# Editing a nanobody against a DUF4180 protein

The nanobody covers a mostly helical surface on a DUF4180 domain-containing protein from an uncultured Porphyromonas species. One stretch of helix presents acidic and aliphatic side chains, a glycine and a tyrosine. Another adds a lysine, a glutamine and a second tyrosine.

Target sequence: MKVQTHQVGGRLLAEILSDQVILGTVEDALDLIGNMSYQGFDGVMVYEHNVPPEFFVLRNRLAGEILQKFAQYALSLTLIGDFGPYASPSLRDFIRESNARGQIRFVSTLEEALR

Starting binder sequence: QVQLVESGGGLVQAGGSLRLSCAASGNIYSINVMGWYRQTPGSQRELVATIPNKNYDNAGNTNYVDSVKGRFTISGDNAKNTVYLQMSSLKPEDTAVYYCNLLAKLRRGGKAYEYWGQGTQVTVSS

Here is the predicted structure of the unmutated complex.
Amino acid sequence: MKVQTHQVGGRLLAEILSDQVILGTVEDALDLIGNMSYQGFDGVMVYEHNVPPEFFVLRNRLAGEILQKFAQYALSLTLIGDFGPYASPSLRDFIRESNARGQIRFVSTLEEALR
Amino acid sequence: QVQLVESGGGLVQAGGSLRLSCAASGNIYSINVMGWYRQTPGSQRELVATIPNKNYDNAGNTNYVDSVKGRFTISGDNAKNTVYLQMSSLKPEDTAVYYCNLLAKLRRGGKAYEYWGQGTQVTVSS
Repeated sequence: MKVQTHQVGGRLLAEILSDQVILGTVEDALDLIGNMSYQGFDGVMVYEHNVPPEFFVLRNRLAGEILQKFAQYALSLTLIGDFGPYASPSLRDFIRESNARGQIRFVSTLEEALR
Repeated sequence: QVQLVESGGGLVQAGGSLRLSCAASGNIYSINVMGWYRQTPGSQRELVATIPNKNYDNAGNTNYVDSVKGRFTISGDNAKNTVYLQMSSLKPEDTAVYYCNLLAKLRRGGKAYEYWGQGTQVTVSS
């Protein structure tokens, strides 16, 4: 798994460069969190294709469980992609609230993720 | 297997200090993160402080909940697989059961697993 390092202000952010699903389960999230925290990153950026489609189906609770682990270990997570295709009222509300809090963000470009 | 042993809790007057210790033992290949969490009855377990193994010898990338910043210090000792929480200027609202947490790998190339201690009571009287 290839990682690109970005330094933004006083924060070190890891961009995951993979064409595979990386956050498919809570166990995958713990592995990523552990590895990135060990290397000193403050946050992780993944792409839409790095999560399974069911991540965006909120009734499955997969997203909630994965995101709780990032909060538990105080590691930020940014998802980069086009979330319009998944759009439901509940997902739009979830994304809006999540972006307002700032620890878990949904953005459309790497440039936005780095702000 | 993997065991976390907390120590250092107890009863202390407001303004006082305590030092918590947590030693990880067992067949551990590598420690990724250790930390301290606390819980009062009827509430969810709250993050207090975490430290990635890489930062045991310095303060970079440690994280504290806002209510303890400037009063608590987390540190680690790689040789002993031990994390410490130095608690100063203690307040009655710091009263809780404090739990040690570990994210570690049991083998090279393996996945990380999460472990929790049994907890140690900290009581701060006014």

Every structure here, and every gain, loss or tie in binding, is computed rather than measured. Residues are numbered sequentially along each chain, without an antibody numbering scheme. Each candidate edits the binder, starting from the best design so far, and is compared with that design.

## 1. Candidate L103->F

L103, in CDR3, nestles against target L30, I33, G34 and Y73. With L103->F, the binder is predicted to bind far less tightly. No reliable pose emerges, which suggests that a rigid aromatic ring fits poorly between these residues. Leucine stays.

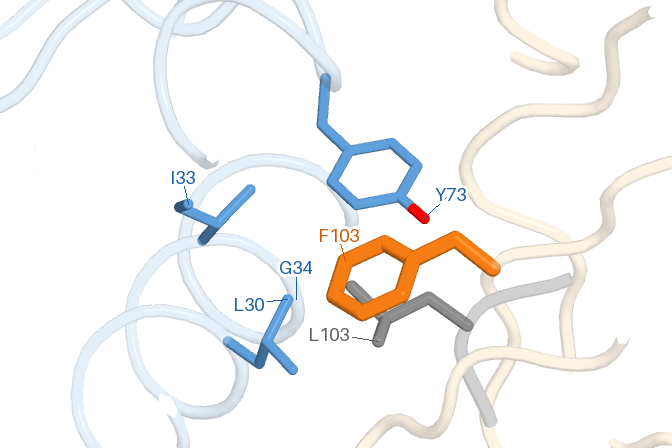
L103->F beside target L30, I33, G34 and Y73, with the old side chain gray, the new one orange and the target blue. The close-ups each come from a single predicted structure, whose polar contacts are dashed; only those that persist from model to model count as bonds in the text.

## 2. Candidate N32->S

N32, in CDR1, rests on target G34 and hydrogen-bonds to its backbone. After N32->S, the modelled complex stays about as strong as before. Serine, also small and polar, keeps both interactions, which probably explains the tie despite some shifts elsewhere. The edit is not kept.

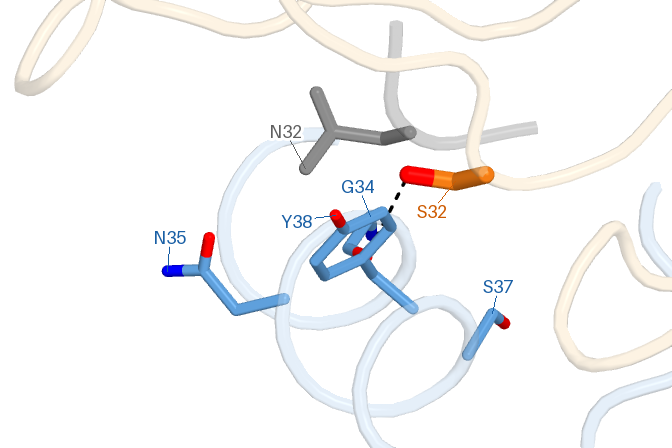
N32->S near target G34, N35, S37 and Y38.

## 3. Candidate T50->I + L103->N + K105->R + A112->M

T50, in CDR2, grazes target Y73. In CDR3, L103 occupies its hydrophobic site, K105 hydrogen-bonds to target N35, and A112 brushes target L30 and D31. Our model estimates that these edits greatly diminish binding. The binder cannot be placed reliably. A polar amide at 103 is a plausible cause, though no edit is isolated, and all are dropped.

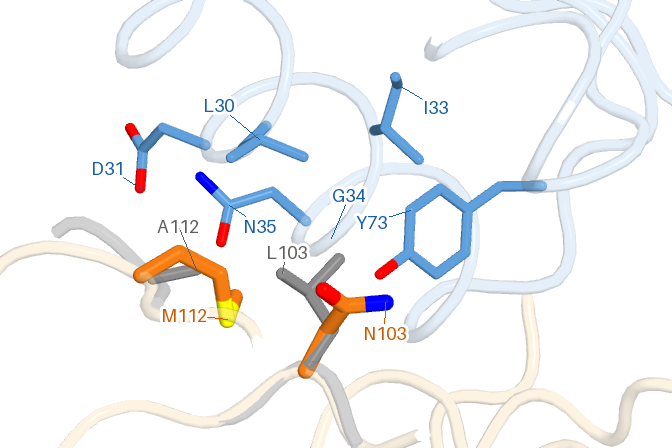
L103->N and A112->M laid onto the earlier pose, near target L30, D31, G34 and Y73.

## 4. Candidate K54->R

K54, in CDR2, lies against target Y38 and Q39 and hydrogen-bonds to the Q39 backbone. If K54->R is made, the binder is expected to bind better. Arginine keeps those contacts and adds a hydrogen bond to the target Y38 backbone, probably because its broad guanidinium group can reach neighboring carbonyls. The edit is carried forward.

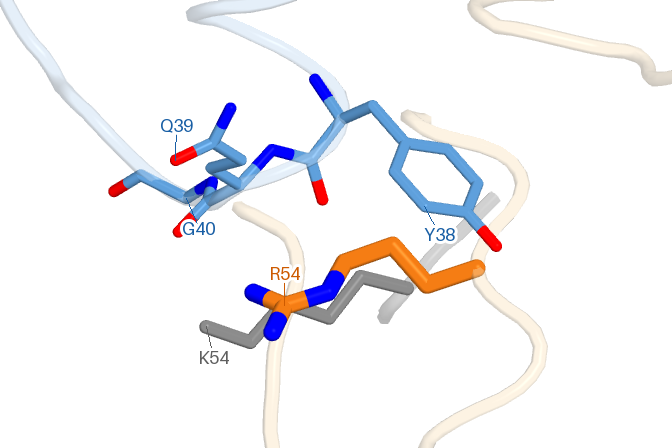
K54->R beside target Y38, Q39 and G40.

## 5. Candidate S30->R

S30, in CDR1, makes no lasting contact with the target. With S30->R, the modelled binder appears to bind more tightly. Arginine hydrogen-bonds to target N35 and leans on target Y38. Binder N32 now touches Y38 too, although R54 loses its bond to that residue's backbone. The longer side chain seems to bridge a gap that serine cannot, and it is kept.

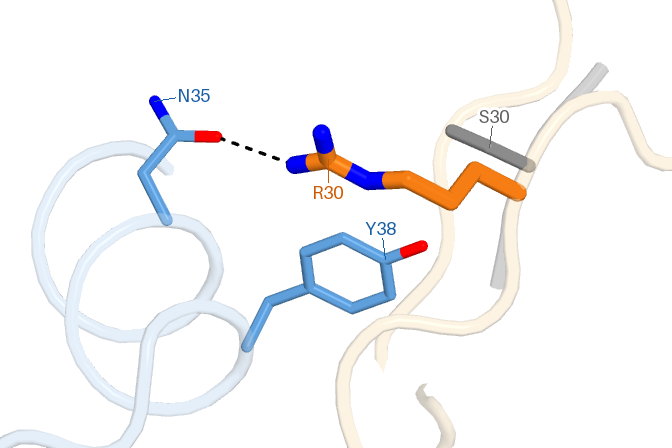
S30->R beside target N35 and Y38.

## 6. Candidate V33->F

V33, in CDR1, touches target Y73. After V33->F, the complex is predicted to hold about as well as before. The ring extends to target I33 and S37, and binder T50 gains a bond to the target Q72 backbone. Lost contacts with target Y38 and G40 may offset these gains. Valine remains in the best design so far.

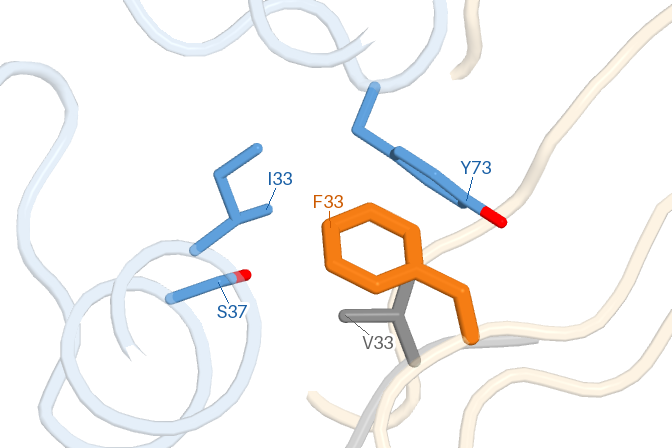
V33->F among target I33, S37 and Y73.

## 7. Candidate N53->R + K111->P + A112->P + E114->D

N53, in CDR2, skims target Y38. In CDR3, K111 grazes target D31 and the A112 backbone bonds to it. E114 forms a salt bridge with target K69, hydrogen-bonds to Q72 and Y73, and touches L30. Our model estimates that the set sharply diminishes binding.

R53 and both prolines touch the target, and D114 keeps the polar links but not the L30 contact. Proline lacks an amide hydrogen, so the lost backbone bond at 112 or a stiffened loop may contribute. The set is discarded.

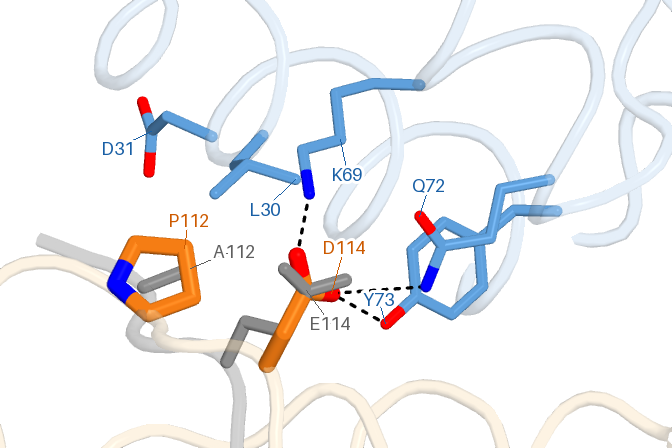
E114->D and A112->P near target L30, D31, K69, Q72 and Y73.

## 8. Candidate Y29->D

Y29, in CDR1, has no persistent partner on the target. If Y29->D is made, the binder is expected to bind worse. Aspartate finds no partner either, so contacts do not explain the loss. Tyrosine stays.

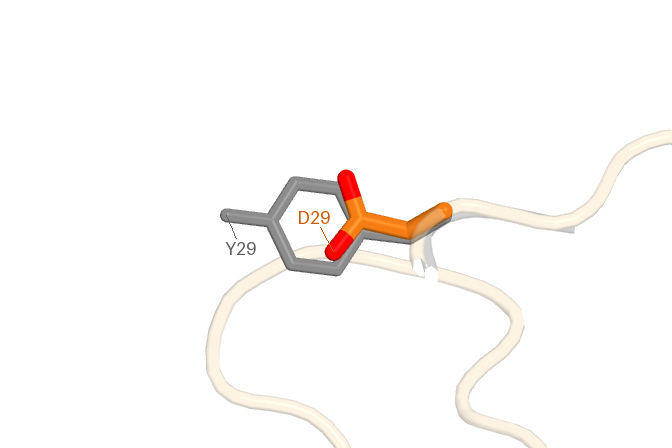
Y29->D, with no target residue close enough to draw.

## 9. Candidate K105->S

K105 now only brushes target D31 and N35. With K105->S, the binder is predicted to bind less tightly. Serine makes no lasting contact. Lysine may offer longer-range attraction to this acidic stretch of helix, and it is retained.

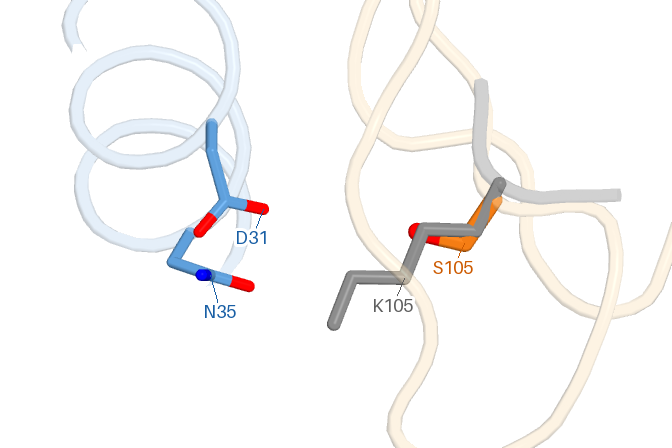
K105->S near target D31 and N35.

## 10. Candidate K111->N

K111 makes glancing contact with target D31. Following K111->N, the computed strength of the complex is about unchanged. Asparagine touches D31 just as lightly, suggesting that this charge contributes little here. The edit is not adopted.

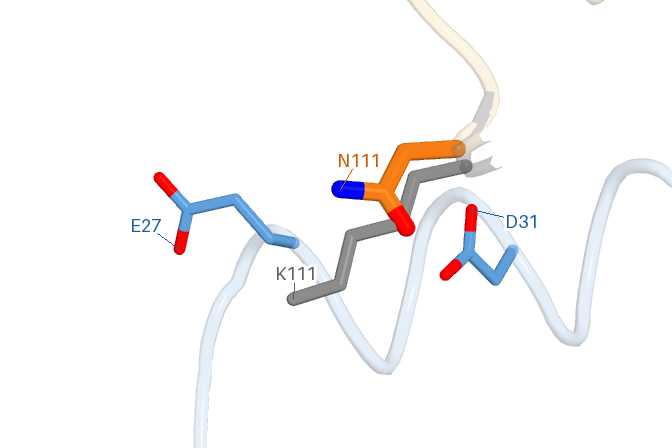
K111->N near target E27 and D31.

## 11. Candidate I31->G + R54->F + L102->M + L103->M

I31 grazes target Y38, while R54 rests against it. L102 skims target Y73, and L103 sits among target L30, I33, G34 and Y73. Our model estimates that these edits greatly reduce binding. No dependable pose remains. Losing the favorable R54 or reshaping position 103 could each matter, but their effects cannot be separated. None is kept.

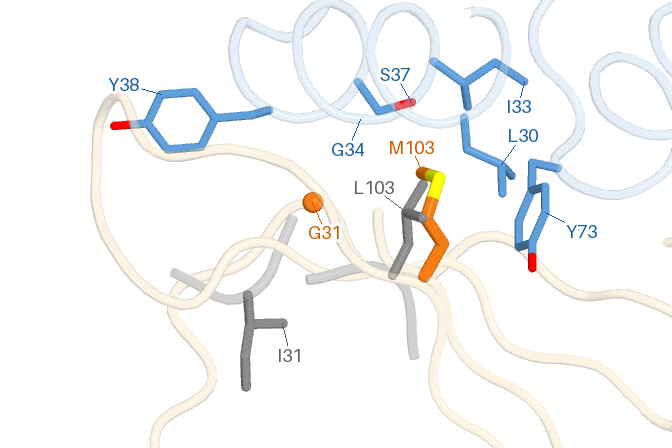
L103->M and I31->G near target L30, I33, G34, Y38 and Y73.

## 12. Candidate N32->M + N53->W + L103->Y + K105->Y

N32 contacts target G34 and Y38, and L103 fills its usual site. N53 lightly touches target Y38, as K105 does target D31 and N35. If these edits are made, the binder is expected to bind far worse. Its placement becomes uncertain. Added bulk may crowd the helix, as suspected for phenylalanine at 103. The set is dropped.

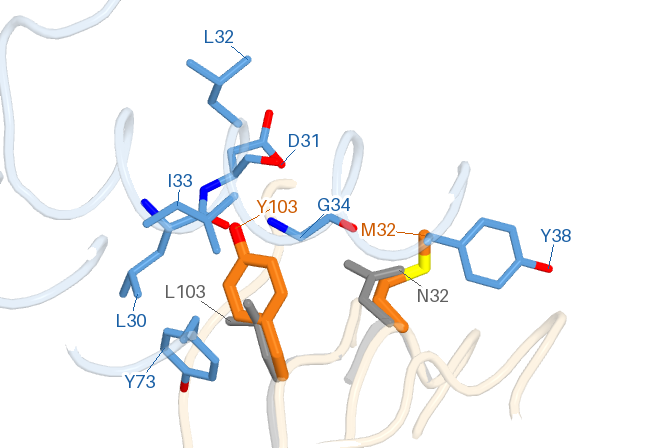
L103->Y and N32->M laid onto the earlier pose, near target L30, G34, Y38 and Y73.

## 13. Candidate N32->K + L103->W + K105->T + A112->R

N32 and L103 both meet target G34, K105 brushes target D31 and N35, and the A112 backbone bonds to D31. With these edits, the binder is predicted to bind far less tightly. There is no trustworthy pose to inspect. Tryptophan may be too large for position 103, though the other edits could contribute. The best design so far stands.

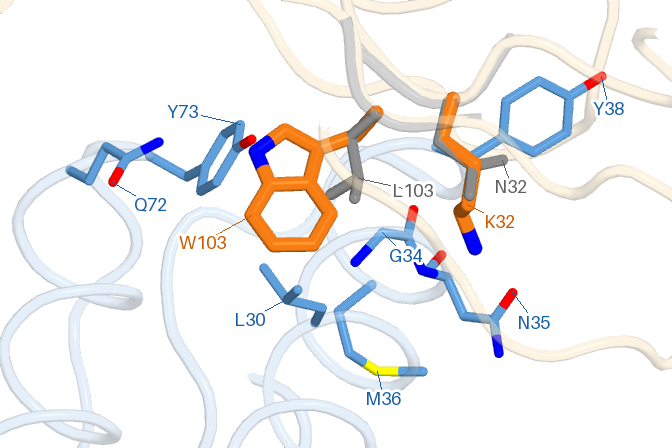
L103->W and N32->K laid onto the earlier pose, near target L30, G34, Y38 and Y73.

## 14. Candidate V33->F + N53->R + Y56->F + Y113->S

V33 touches target Y73 and N53 grazes target Y38. Y56 in CDR2 and Y113 in CDR3 have no stable target contact. Owing to these edits, the modelled complex strengthens.

F33 spans target I33, S37 and Y73, while binder N32 and T50 gain bonds to the backbones of target G34 and Q72, respectively. R53, F56 and S113 make no lasting contact. Since V33->F alone gives a tie, the gain appears to need at least one of the other edits, for reasons the contacts leave unclear. All four are carried forward.

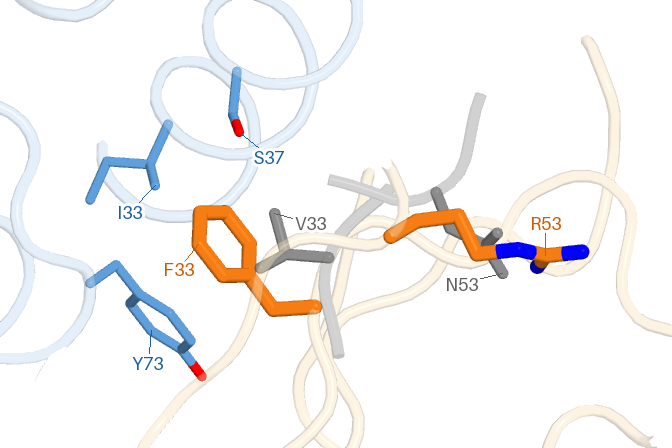
V33->F and N53->R, shown with target I33, S37 and Y73.

## 15. Candidate F33->Y + N101->G + L103->T + A112->G

F33 and L103 press against target Y73, N101 in CDR3 hydrogen-bonds to it, and the A112 backbone bonds to target D31. Our model estimates that the combination severely diminishes binding. No convincing pose is found, perhaps because several partners of Y73 change at once while glycines loosen CDR3. The edits are discarded.

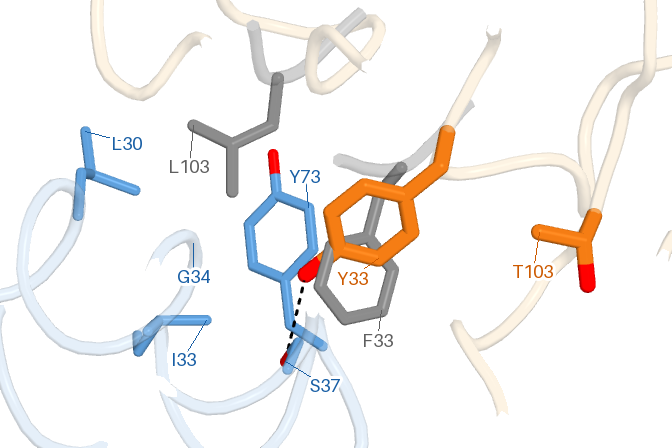
F33->Y and L103->T near target L30, I33, G34, S37 and Y73.

## 16. Candidate R30->Y + F33->I + K111->P + A112->N

R30 leans on target Y38, and F33 covers target I33, S37 and Y73. K111 now forms a salt bridge with target D28, and A112 bonds to target D31. If these edits are made, the binder is expected to bind worse.

Y30 still meets target Y38, and N112 adds hydrogen bonds to target D31 and N35. However, proline removes the salt bridge, and the new isoleucine does not reach target I33. Such losses may outweigh the added bonds. Nothing is kept.

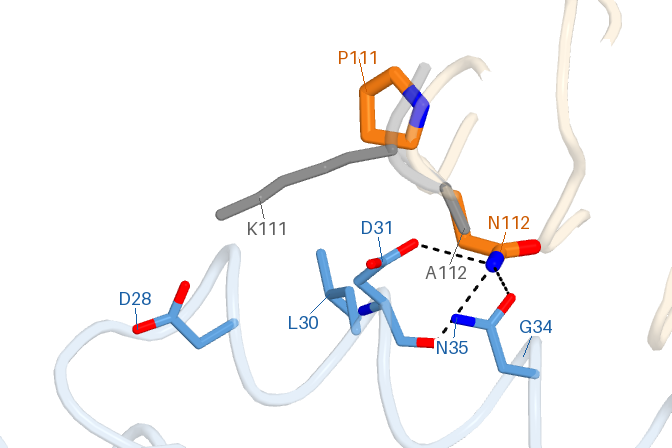
A112->N and K111->P near target D28, L30, D31, G34 and N35.

## 17. Candidate L103->A

L103 now lies against target L30 and Y73. With L103->A, the binder is predicted to bind less tightly. Alanine keeps Y73 but loses L30, and hydrogen bonds to target G34, N35 and S37 disappear elsewhere. The pose survives, suggesting that underfilling this site is less disruptive than crowding it. Leucine stays.

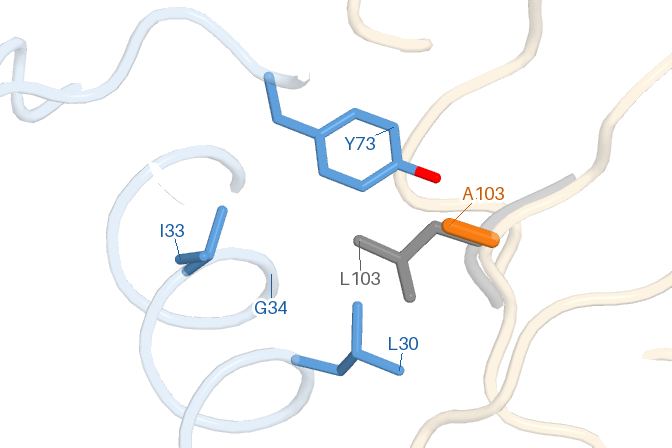
L103->A among target L30, I33, G34 and Y73.

## 18. Candidate E114->F

E114 touches target L30, pairs with the charge of K69 and hydrogen-bonds to Y73. Owing to E114->F, the modelled complex weakens greatly. The ring contacts L30 and Y73 but makes neither polar link, and binder Y37 loses hold of target Q72. Hydrophobic contact seems a poor substitute for the carboxylate, so glutamate stays.

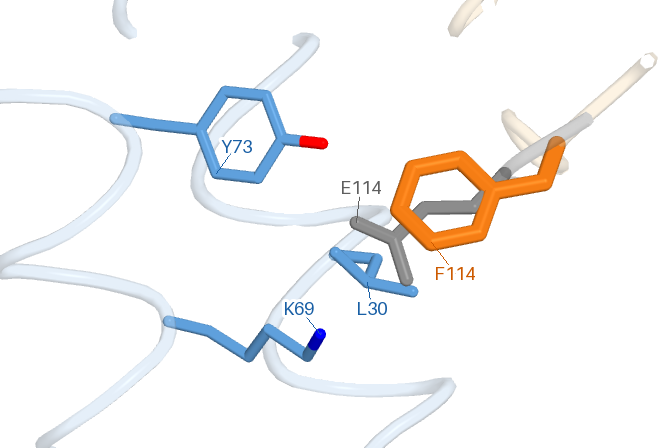
E114->F beside target L30, K69 and Y73.

## What this target wants from a binder

The best design overall is candidate 14, which differs from the start by S30->R + V33->F + N53->R + K54->R + Y56->F + Y113->S. It is predicted to bind far better than the starting nanobody, and its interface is modelled with confidence.

Final binder sequence: QVQLVESGGGLVQAGGSLRLSCAASGNIYRINFMGWYRQTPGSQRELVATIPRRNFDNAGNTNYVDSVKGRFTISGDNAKNTVYLQMSSLKPEDTAVYYCNLLAKLRRGGKASEYWGQGTQVTVSS

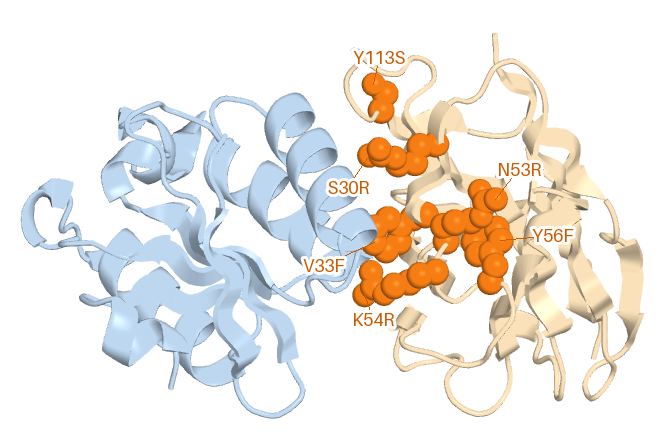
The final complex, with the target pale blue, the binder pale orange and side chains that differ from the start as orange spheres.

The predictions favor a binder that surrounds target Y73. Leucine at 103 appears well sized for the space between Y73 and target L30, while glutamate at 114 links Y73 to target K69. Binder F33, T50 and N101 complete this cluster, although F33 shows no benefit alone. Framework Y37 and N63 hold the neighboring target Q72.

Around target Y38, they favor long hydrogen-bond donors, namely arginines at binder positions 30 and 54. In the final model, R30 rests on Y38, and R54 bonds to target S37 and pairs with target D42. Asparagine or serine suits binder position 32, opposite target G34. Lysine is preferred over serine at 105, whereas 111 tolerates asparagine where tested.

The predictions disfavor phenylalanine or alanine at 103, phenylalanine at 114 and aspartate at 29. Every combination that replaces L103 or puts proline into CDR3 also lowers predicted binding, although those combinations do not isolate a cause.